Biochemist: One phenylalanine sits amid the charged helices of this site on a Clostridium ATPase, and an antibody Fv is modelled against it.

The target sequence: MKVIKRDGEVENFEISKIKVSIMKASDDIDEPLNKGDISSIGDIVEEFIKKNYRDSIKSSEIHDIVVNILEKNAFKNIAKAYDRTYDKAIR

The starting Fv: VH: EVQLVESGGGLVQPGGSLRLSCAASGFTFSSYEMHWVRQAPGKGLEWVAYINPSNGNIYYADSVKGRFTISADTSKNTAYLQMNSLRAEDTAVYYCARFNILLGNIIYALDYWGQGTLVTVSS VL: DIQMTQSPSSLSASVGDRVTITCRASQSVSVFLAWYQQKPGKAPKLLIYSASNLQSGVPSRFSGSRSGTDFTLTISSLQPEDFATYYCQQDFSARPTFGQGTKVEIK

Folding the sequences together gives this model.
């Protein structure tokens, strides 16, 4: 599974990178996720991506999936913080 | 076996109230979102509201916000839709349905639906 | 809210025909799209989830695909039990929305 970045660079899919990004977003707003919540969100994201994508996924689609899953699991403030982090990187 | 049974529909005058119930069995109620979807006679499907009983997440369609209240009682495995200030355009069959977000079998869709209950708002 | 536009609104077909129904989202919904079948007097039934995954118990003649914001439901060889109304639904946004439906009738 490959990740296609905004600039066209390609890297391997690693759920650990997504978990780190979520943890950073939660820490940035002083609402740190516990280990159980990080694990649960990460597992849901990974299963969803691997089920719906075979060879590659755009980083923008990973972003949208993470935001949706965070919101559905009632981590709305973290979802918003995660969304702002991606927007800054785009700009 | 998964079952969803709606009840509480009927005839009501404009401005009136009704409370719909969705009794669930055959699955872990708190692990799923519960949705209400309505269908006016001869019309398409319109999403109304959902609740996640485990975390309390609630969302409403703009057409019902402020008039309808969704709730759940996990001890009874039942979701509710309290409908106030009813209007003629609220006349529909109301379905409850579950949204599957279960790890290990993630579907991310309304995988089971009840039979529906008819609400008629008429003078 | 995200608008889901189905095409056509209705169609007539014969048993054995290949049937294609499309659904267009007004903005990106990623793969967060499902297809439902509804027969008269019955509740809707899930056919396809996350754009292209076949629900358990649904015949393999049904398939779904995505190209950007355009989604397609295909019935490879229409059967008598497939005459129904079909709906797409996005669940990308906090307020999911349905398409207006496509009625498939006997020619």
């Amino acid at each position: 599974m490959k990740v296609i970045k905004r600039d066209g660079e390609v890297e391997n899919f690693e759920i650990s990178k997504i978990k780190v990004s979520i943890m950073k977003a939660s820490d940035d707003i002083d609402e740190p996720l516990n280990k159980g919540d990080i694990s649960s969100i990460g597992d849901i994201v990974e299963e969803f991506i691997k089920k719906n994508y075979r060879d590659s996924i755009k980083s923008s689609e990973i972003h949208d999936i993470v935001v949706n899953i965070l919101e559905k699991n009632a981590f709305k403030n973290i979802a918003k913080a995660y969304d702002r982090t991606y927007d800054k990187a785009i700009r | 076996e998964v079952q969803l049974v709606e009840s509480g529909g009927g005839l009501v005058q404009p401005g009136g109230s009704l409370r719909l119930s969705c009794a669930a069995s055959g699955f872990t109620f708190s692990s799923y979102e519960m949705h209400w979807v309505r269908q006016a006679p001869g019309k398409g499907l319109e999403w109304v509201a959902y609740i996640n009983p485990s975390n309390g997440n609630i969302y409403y369609a703009d057409s019902v916000k402020g008039r309808f209240t969704i709730s759940a009682d996990t001890s009874k495995n039942t979701a509710y839709l309290q409908m106030n200030s009813l209007r003629a355009e609220d006349t529909a069959v109301y379905y409850c349905a579950r949204f599957n977000i279960l790890l290990g079998n993630i579907i991310y869709a309304l995988d089971y639906w009840g039979q529906g209950t008819l609400v008629t708002v008429s003078s | 809210d995200i608008q889901m536009t189905q095409s056509p609104s209705s169609l007539s077909a014969s048993v054995g025909d290949r049937v294609t129904i499309t659904c267009r989202a007004s903005q990106s919904v990623s793969v967060f799209l499902a297809w439902y079948q509804q027969k008269p007097g019955k509740a809707p039934k899930l056919l396809i989830y996350s754009a292209s995954n076949l629900q358990s118990g649904v015949p393999s003649r049904f398939s779904g695909s995505r190209s950007g914001t355009d989604f397609t439901l295909t019935i490879s060889s229409l059967q008598p039990e497939d005459f129904a109304t079909y709906y797409c639904q996005q669940d990308f946004s906090a307020r999911p929305t349905f398409g207006q439906g496509t009625k498939v009738e006997i020619k």

Structural biologist: That is F48. Numbering is sequential along each chain; H: and L: mark the antibody's heavy and light chains, and unprefixed residues are the target's. All structures and binding outcomes here are predicted, not measured. Each step is compared with the reference, the best design so far.

Biochemist: Would H:N57Q with H:I106H outcompete the starting design?

Structural biologist: No, it is predicted to lose badly. In the reference, H:N57 in CDR-H2 hydrogen-bonds to the E71 and K72 backbone, and H:I106 in CDR-H3 lies against I44 and E47. Longer glutamine or polar histidine could disturb those fits, but the variant has no reliable pose to inspect.

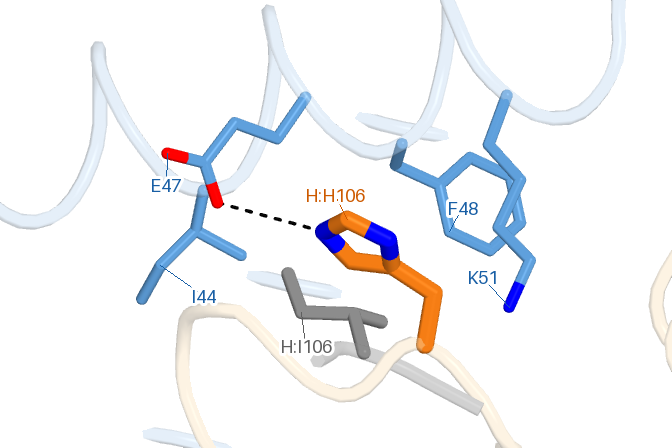
H:I106H near I44, E47, F48 and K51, with the old side chain gray, the new orange and target residues blue. Dashes in these pictures mark polar contacts in a single prediction; the description keeps to bonds found in a majority of the models.

Biochemist: How do H:N52D and H:N105D together affect predicted binding strength?

Structural biologist: It falls sharply, with no dependable pose. H:N52 only grazes K72, while the H:N105 backbone hydrogen-bonds to E47. An aspartate beside that glutamate may be repelled.

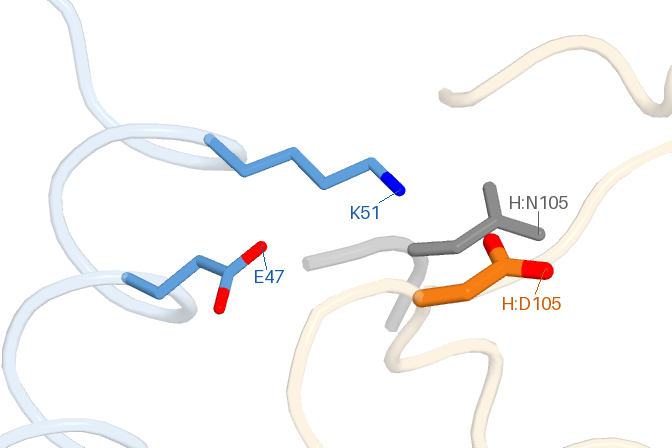
H:N105D with E47 and K51.

Biochemist: Is L:F32Y with L:F92R a weaker or stronger partner?

Structural biologist: Much weaker, the prediction suggests, and its placement is uncertain. L:F32 in CDR-L1 nestles against F48, I65 and N68, and L:F92 in CDR-L3 rests on D64. Both substitutions add polarity, which may spoil that packing.

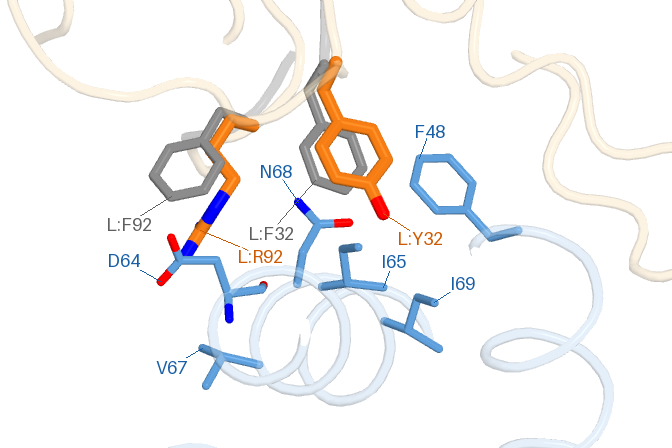
L:F32Y and L:F92R laid onto the reference pose near F48, D64, I65 and N68.

Biochemist: Might H:L103M with H:Y108F weaken binding?

Structural biologist: Yes, greatly, as modelled. Methionine keeps leucine's contacts with D43, I44 and E47. H:F108 retains F48 and reaches I69, but loses K72 and, lacking the hydroxyl, the hydrogen bond to N68. I suspect those losses, though light-chain contacts with E61 and N52 also disappear.

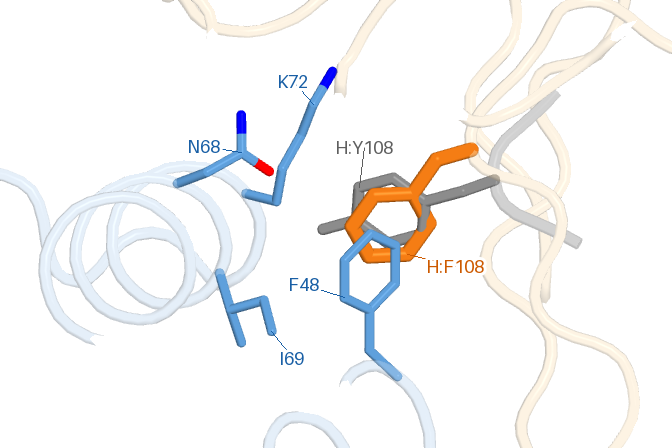
H:Y108F among F48, N68, I69 and K72.

Biochemist: Would L:N53L with L:F92E outcompete the reference?

Structural biologist: No, it is expected to trail far behind. L:L53 in CDR-L2 trades a hydrogen bond to N52 for packing against K51. L:E92 keeps its backbone bond to N68 but brings negative charge beside D64, a likely penalty.

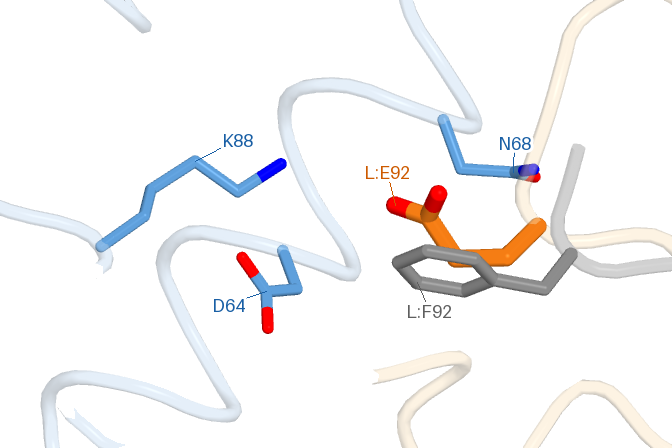
L:F92E with D64, N68 and K88.

Biochemist: What is the impact of L:F92L alone?

Structural biologist: Predicted binding strength increases, making this the reference. Leucine preserves the D64 packing and the backbone bond to N68, while L:S30 shifts a hydrogen bond from E61 to D64. A smaller, uncharged side chain perhaps lets the loops settle better.

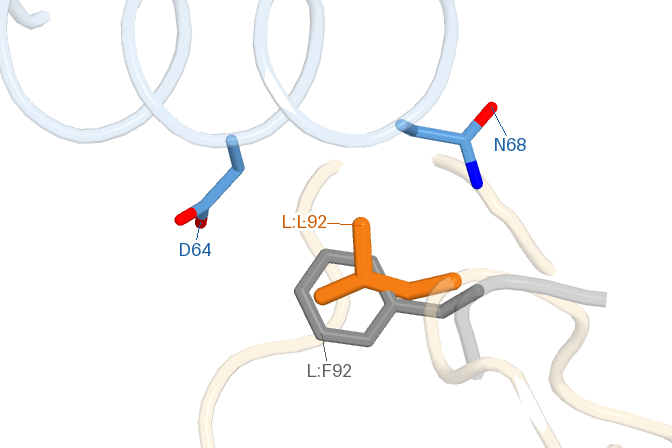
L:F92L beside D64 and N68.

Biochemist: Does H:N57W make a weaker or stronger partner?

Structural biologist: Far weaker, by prediction. Asparagine here hydrogen-bonds to K76 and the E71 backbone; tryptophan merely leans on them and A74. H:N55 and H:F99 also lose their hold on K72, so the bulky ring may displace its neighbours.

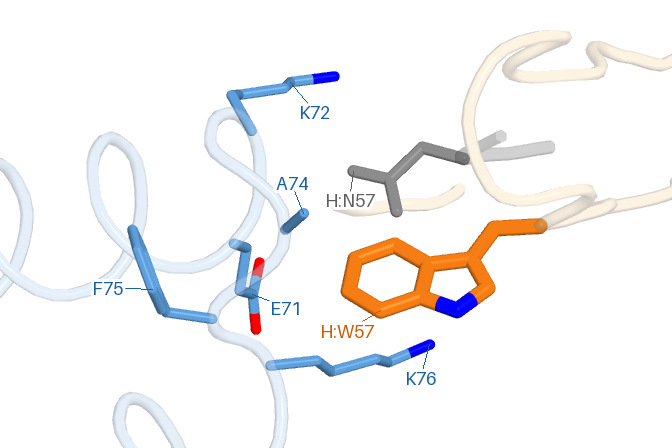
H:N57W near E71, K72, A74 and K76.

Biochemist: I wonder whether L:S30N with L:N53L weakens binding.

Structural biologist: Yes, it is computed to be weaker. L:N30 still touches E61 but loses the D64 hydrogen bond, and L:L53 again gives up N52. L:S50 bonds to N52 instead, apparently without making up the difference.

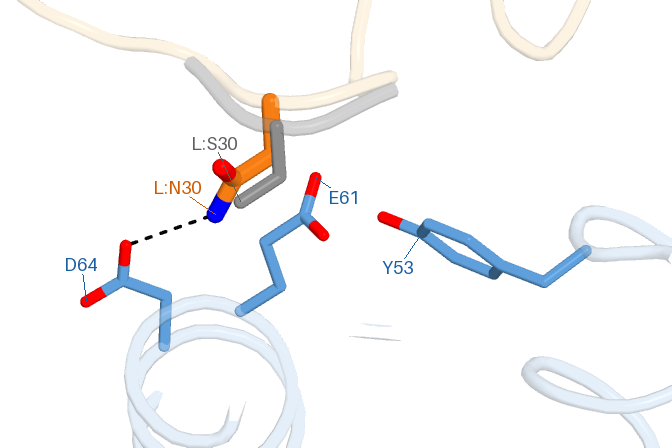
L:S30N with Y53, E61 and D64.

Biochemist: Would H:G104S with H:I106D outcompete the reference?

Structural biologist: No, it is predicted to lose heavily. H:D106 forms a salt bridge with K51 but abandons isoleucine's packing against I44 and E47. H:S104 loses glycine's backbone bond to E47, and CDR-H2 loses bonds to E71 and K72. The charge pair seems poor compensation.

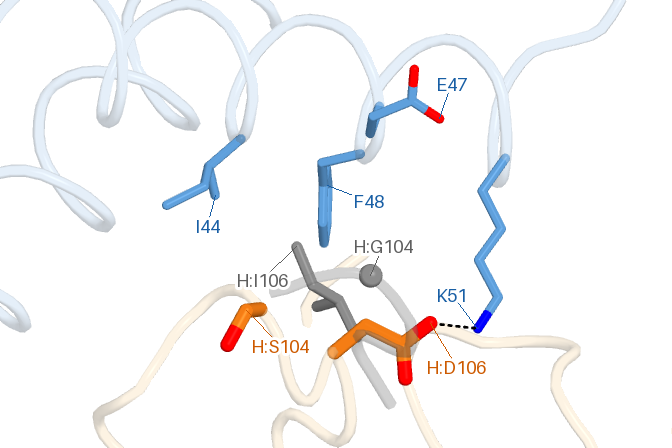
H:I106D and H:G104S near I44, E47, F48 and K51.

Biochemist: What do H:Y108W and L:F32M together do to binding?

Structural biologist: Modelled strength increases, and both enter the reference. Tryptophan keeps F48, K72 and the N68 hydrogen bond while adding I44 and I69. Flexible methionine retains F48, I65 and N68, and L:D91 gains a salt bridge with K72. Fuller hydrophobic coverage probably helps, but the credit belongs to the pair.

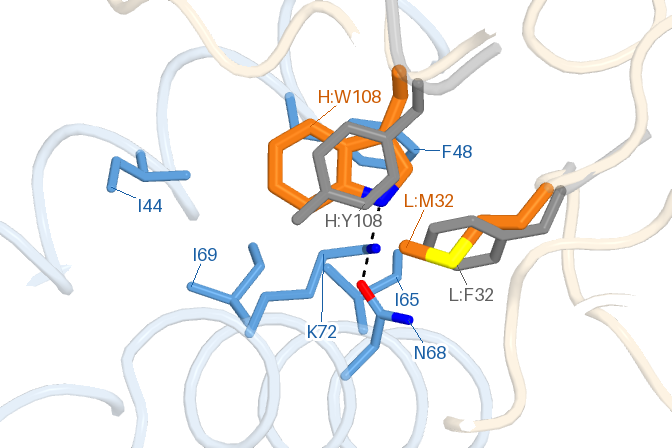
H:Y108W and L:F32M against I44, F48, I65, N68, I69 and K72.

Biochemist: Is L:S50G with L:D91S a weaker or stronger partner?

Structural biologist: Stronger, in the prediction, so both are carried forward. L:S50 only brushes F48 and N52, and glycine just N52. L:S91 keeps the backbone bond to N68 but surrenders the K72 salt bridge. These contacts don't explain the gain.

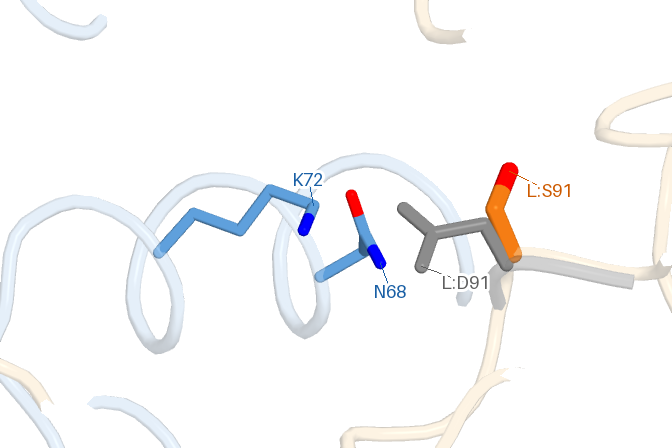
L:D91S with N68 and K72.

Biochemist: Could you tell me whether L:N53T with L:S91P weakens binding?

Structural biologist: Yes, a much weaker binder is predicted, with no trustworthy pose. Threonine may not reach N52 as asparagine does, and proline could distort the backbone that bonds to N68.

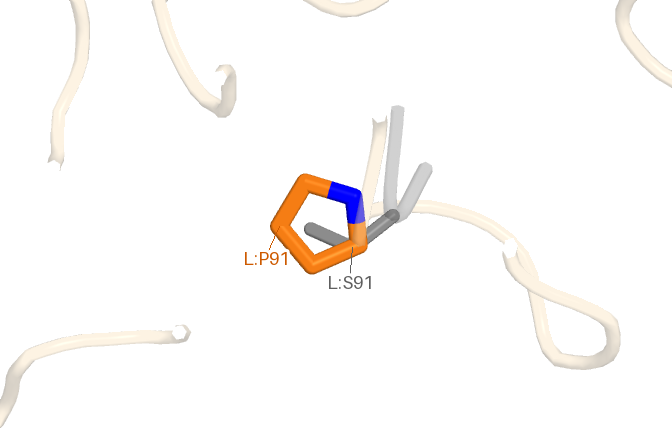
L:S91P, with no target residue near enough to draw.

Biochemist: Would H:I101V outcompete the reference?

Structural biologist: Probably not; they are evenly matched in the prediction, so the reference stays. Either side chain only skims K72, so trimming a methyl group presumably matters little.

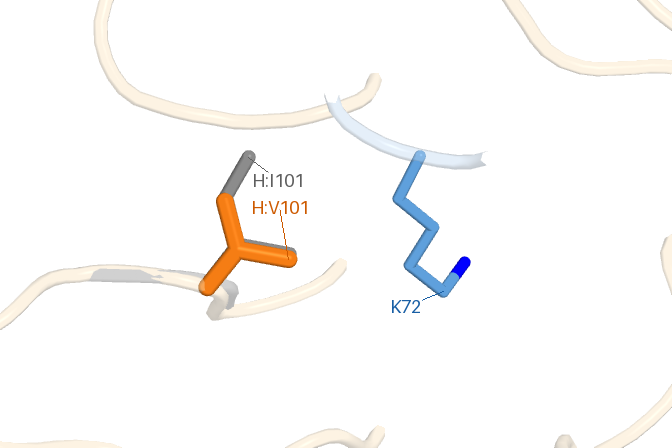
H:I101V beside K72.

Biochemist: What is the impact of H:G104R?

Structural biologist: Predicted strength is essentially unaffected, and the reference keeps glycine. Arginine finds no lasting contact, and backbone bonds from H:G104 and H:N105 to E47 vanish. Renewed H:N55 bonding to K72 and H:I106 packing against K51 may compensate. This tolerance hints that H:I106D was the costlier partner of H:G104S.

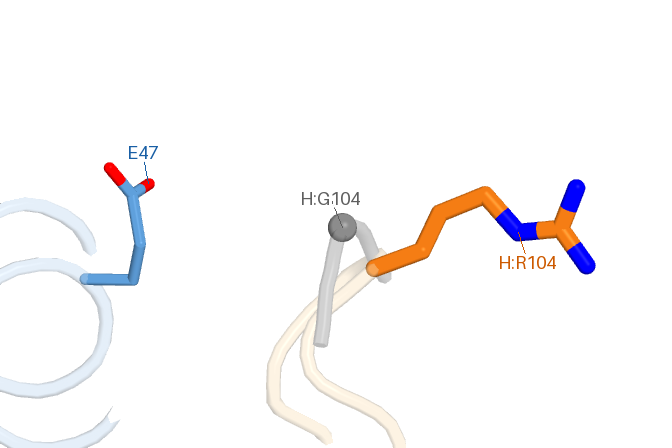
H:G104R near E47.

Biochemist: Is L:G50P with L:L92D a weaker or stronger partner?

Structural biologist: Far weaker, as computed, and without a settled pose. Proline may strain CDR-L2 near N52, while aspartate would replace leucine's packing against D64 with like-charge repulsion.

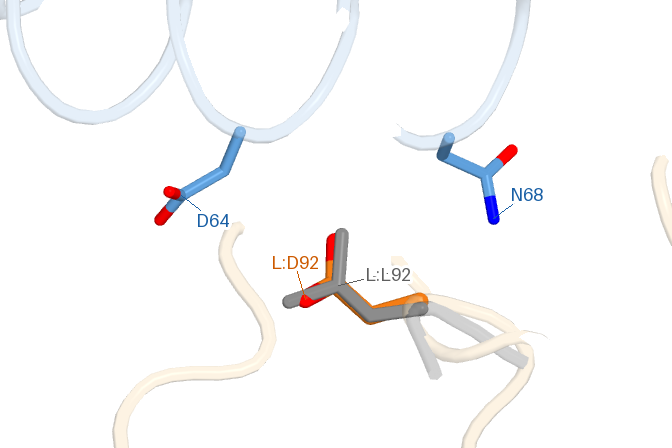
L:L92D laid onto the reference pose beside D64 and N68.

Biochemist: Which design comes out best overall?

Structural biologist: The one carrying H:Y108W, L:F32M, L:S50G, L:D91S and L:F92L. It is predicted to bind far better than the start, with a confidently modelled interface.

Its sequence: VH: EVQLVESGGGLVQPGGSLRLSCAASGFTFSSYEMHWVRQAPGKGLEWVAYINPSNGNIYYADSVKGRFTISADTSKNTAYLQMNSLRAEDTAVYYCARFNILLGNIIWALDYWGQGTLVTVSS VL: DIQMTQSPSSLSASVGDRVTITCRASQSVSVMLAWYQQKPGKAPKLLIYGASNLQSGVPSRFSGSRSGTDFTLTISSLQPEDFATYYCQQSLSARPTFGQGTKVEIK

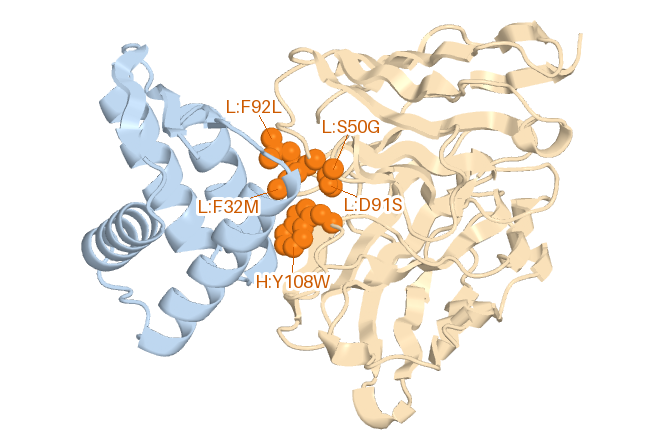
The final complex, target pale blue and binder pale orange, with side chains that differ from the start as orange spheres.

Biochemist: So what does this target want from a binder?

Structural biologist: The predictions favor hydrophobic cover around F48, I44, I65 and I69: a large aromatic at H:108 that also hydrogen-bonds to N68, methionine at L:32 alongside it, and aliphatic side chains at H:103 and H:106. Against D64 they favor leucine at L:92, with small neutral residues nearby at L:91 and at L:50.

Around that core, the best model keeps H:N57 bonded to E71 and K76, L:N53 to N52, and salt bridges from H:E33 to K72 and L:R66 to E61. Avoid bulk at H:57. Be wary too of charge at L:92, aspartate at H:105 or H:106, and proline at L:50 or L:91, though each of these fares badly only as tested, in a pair.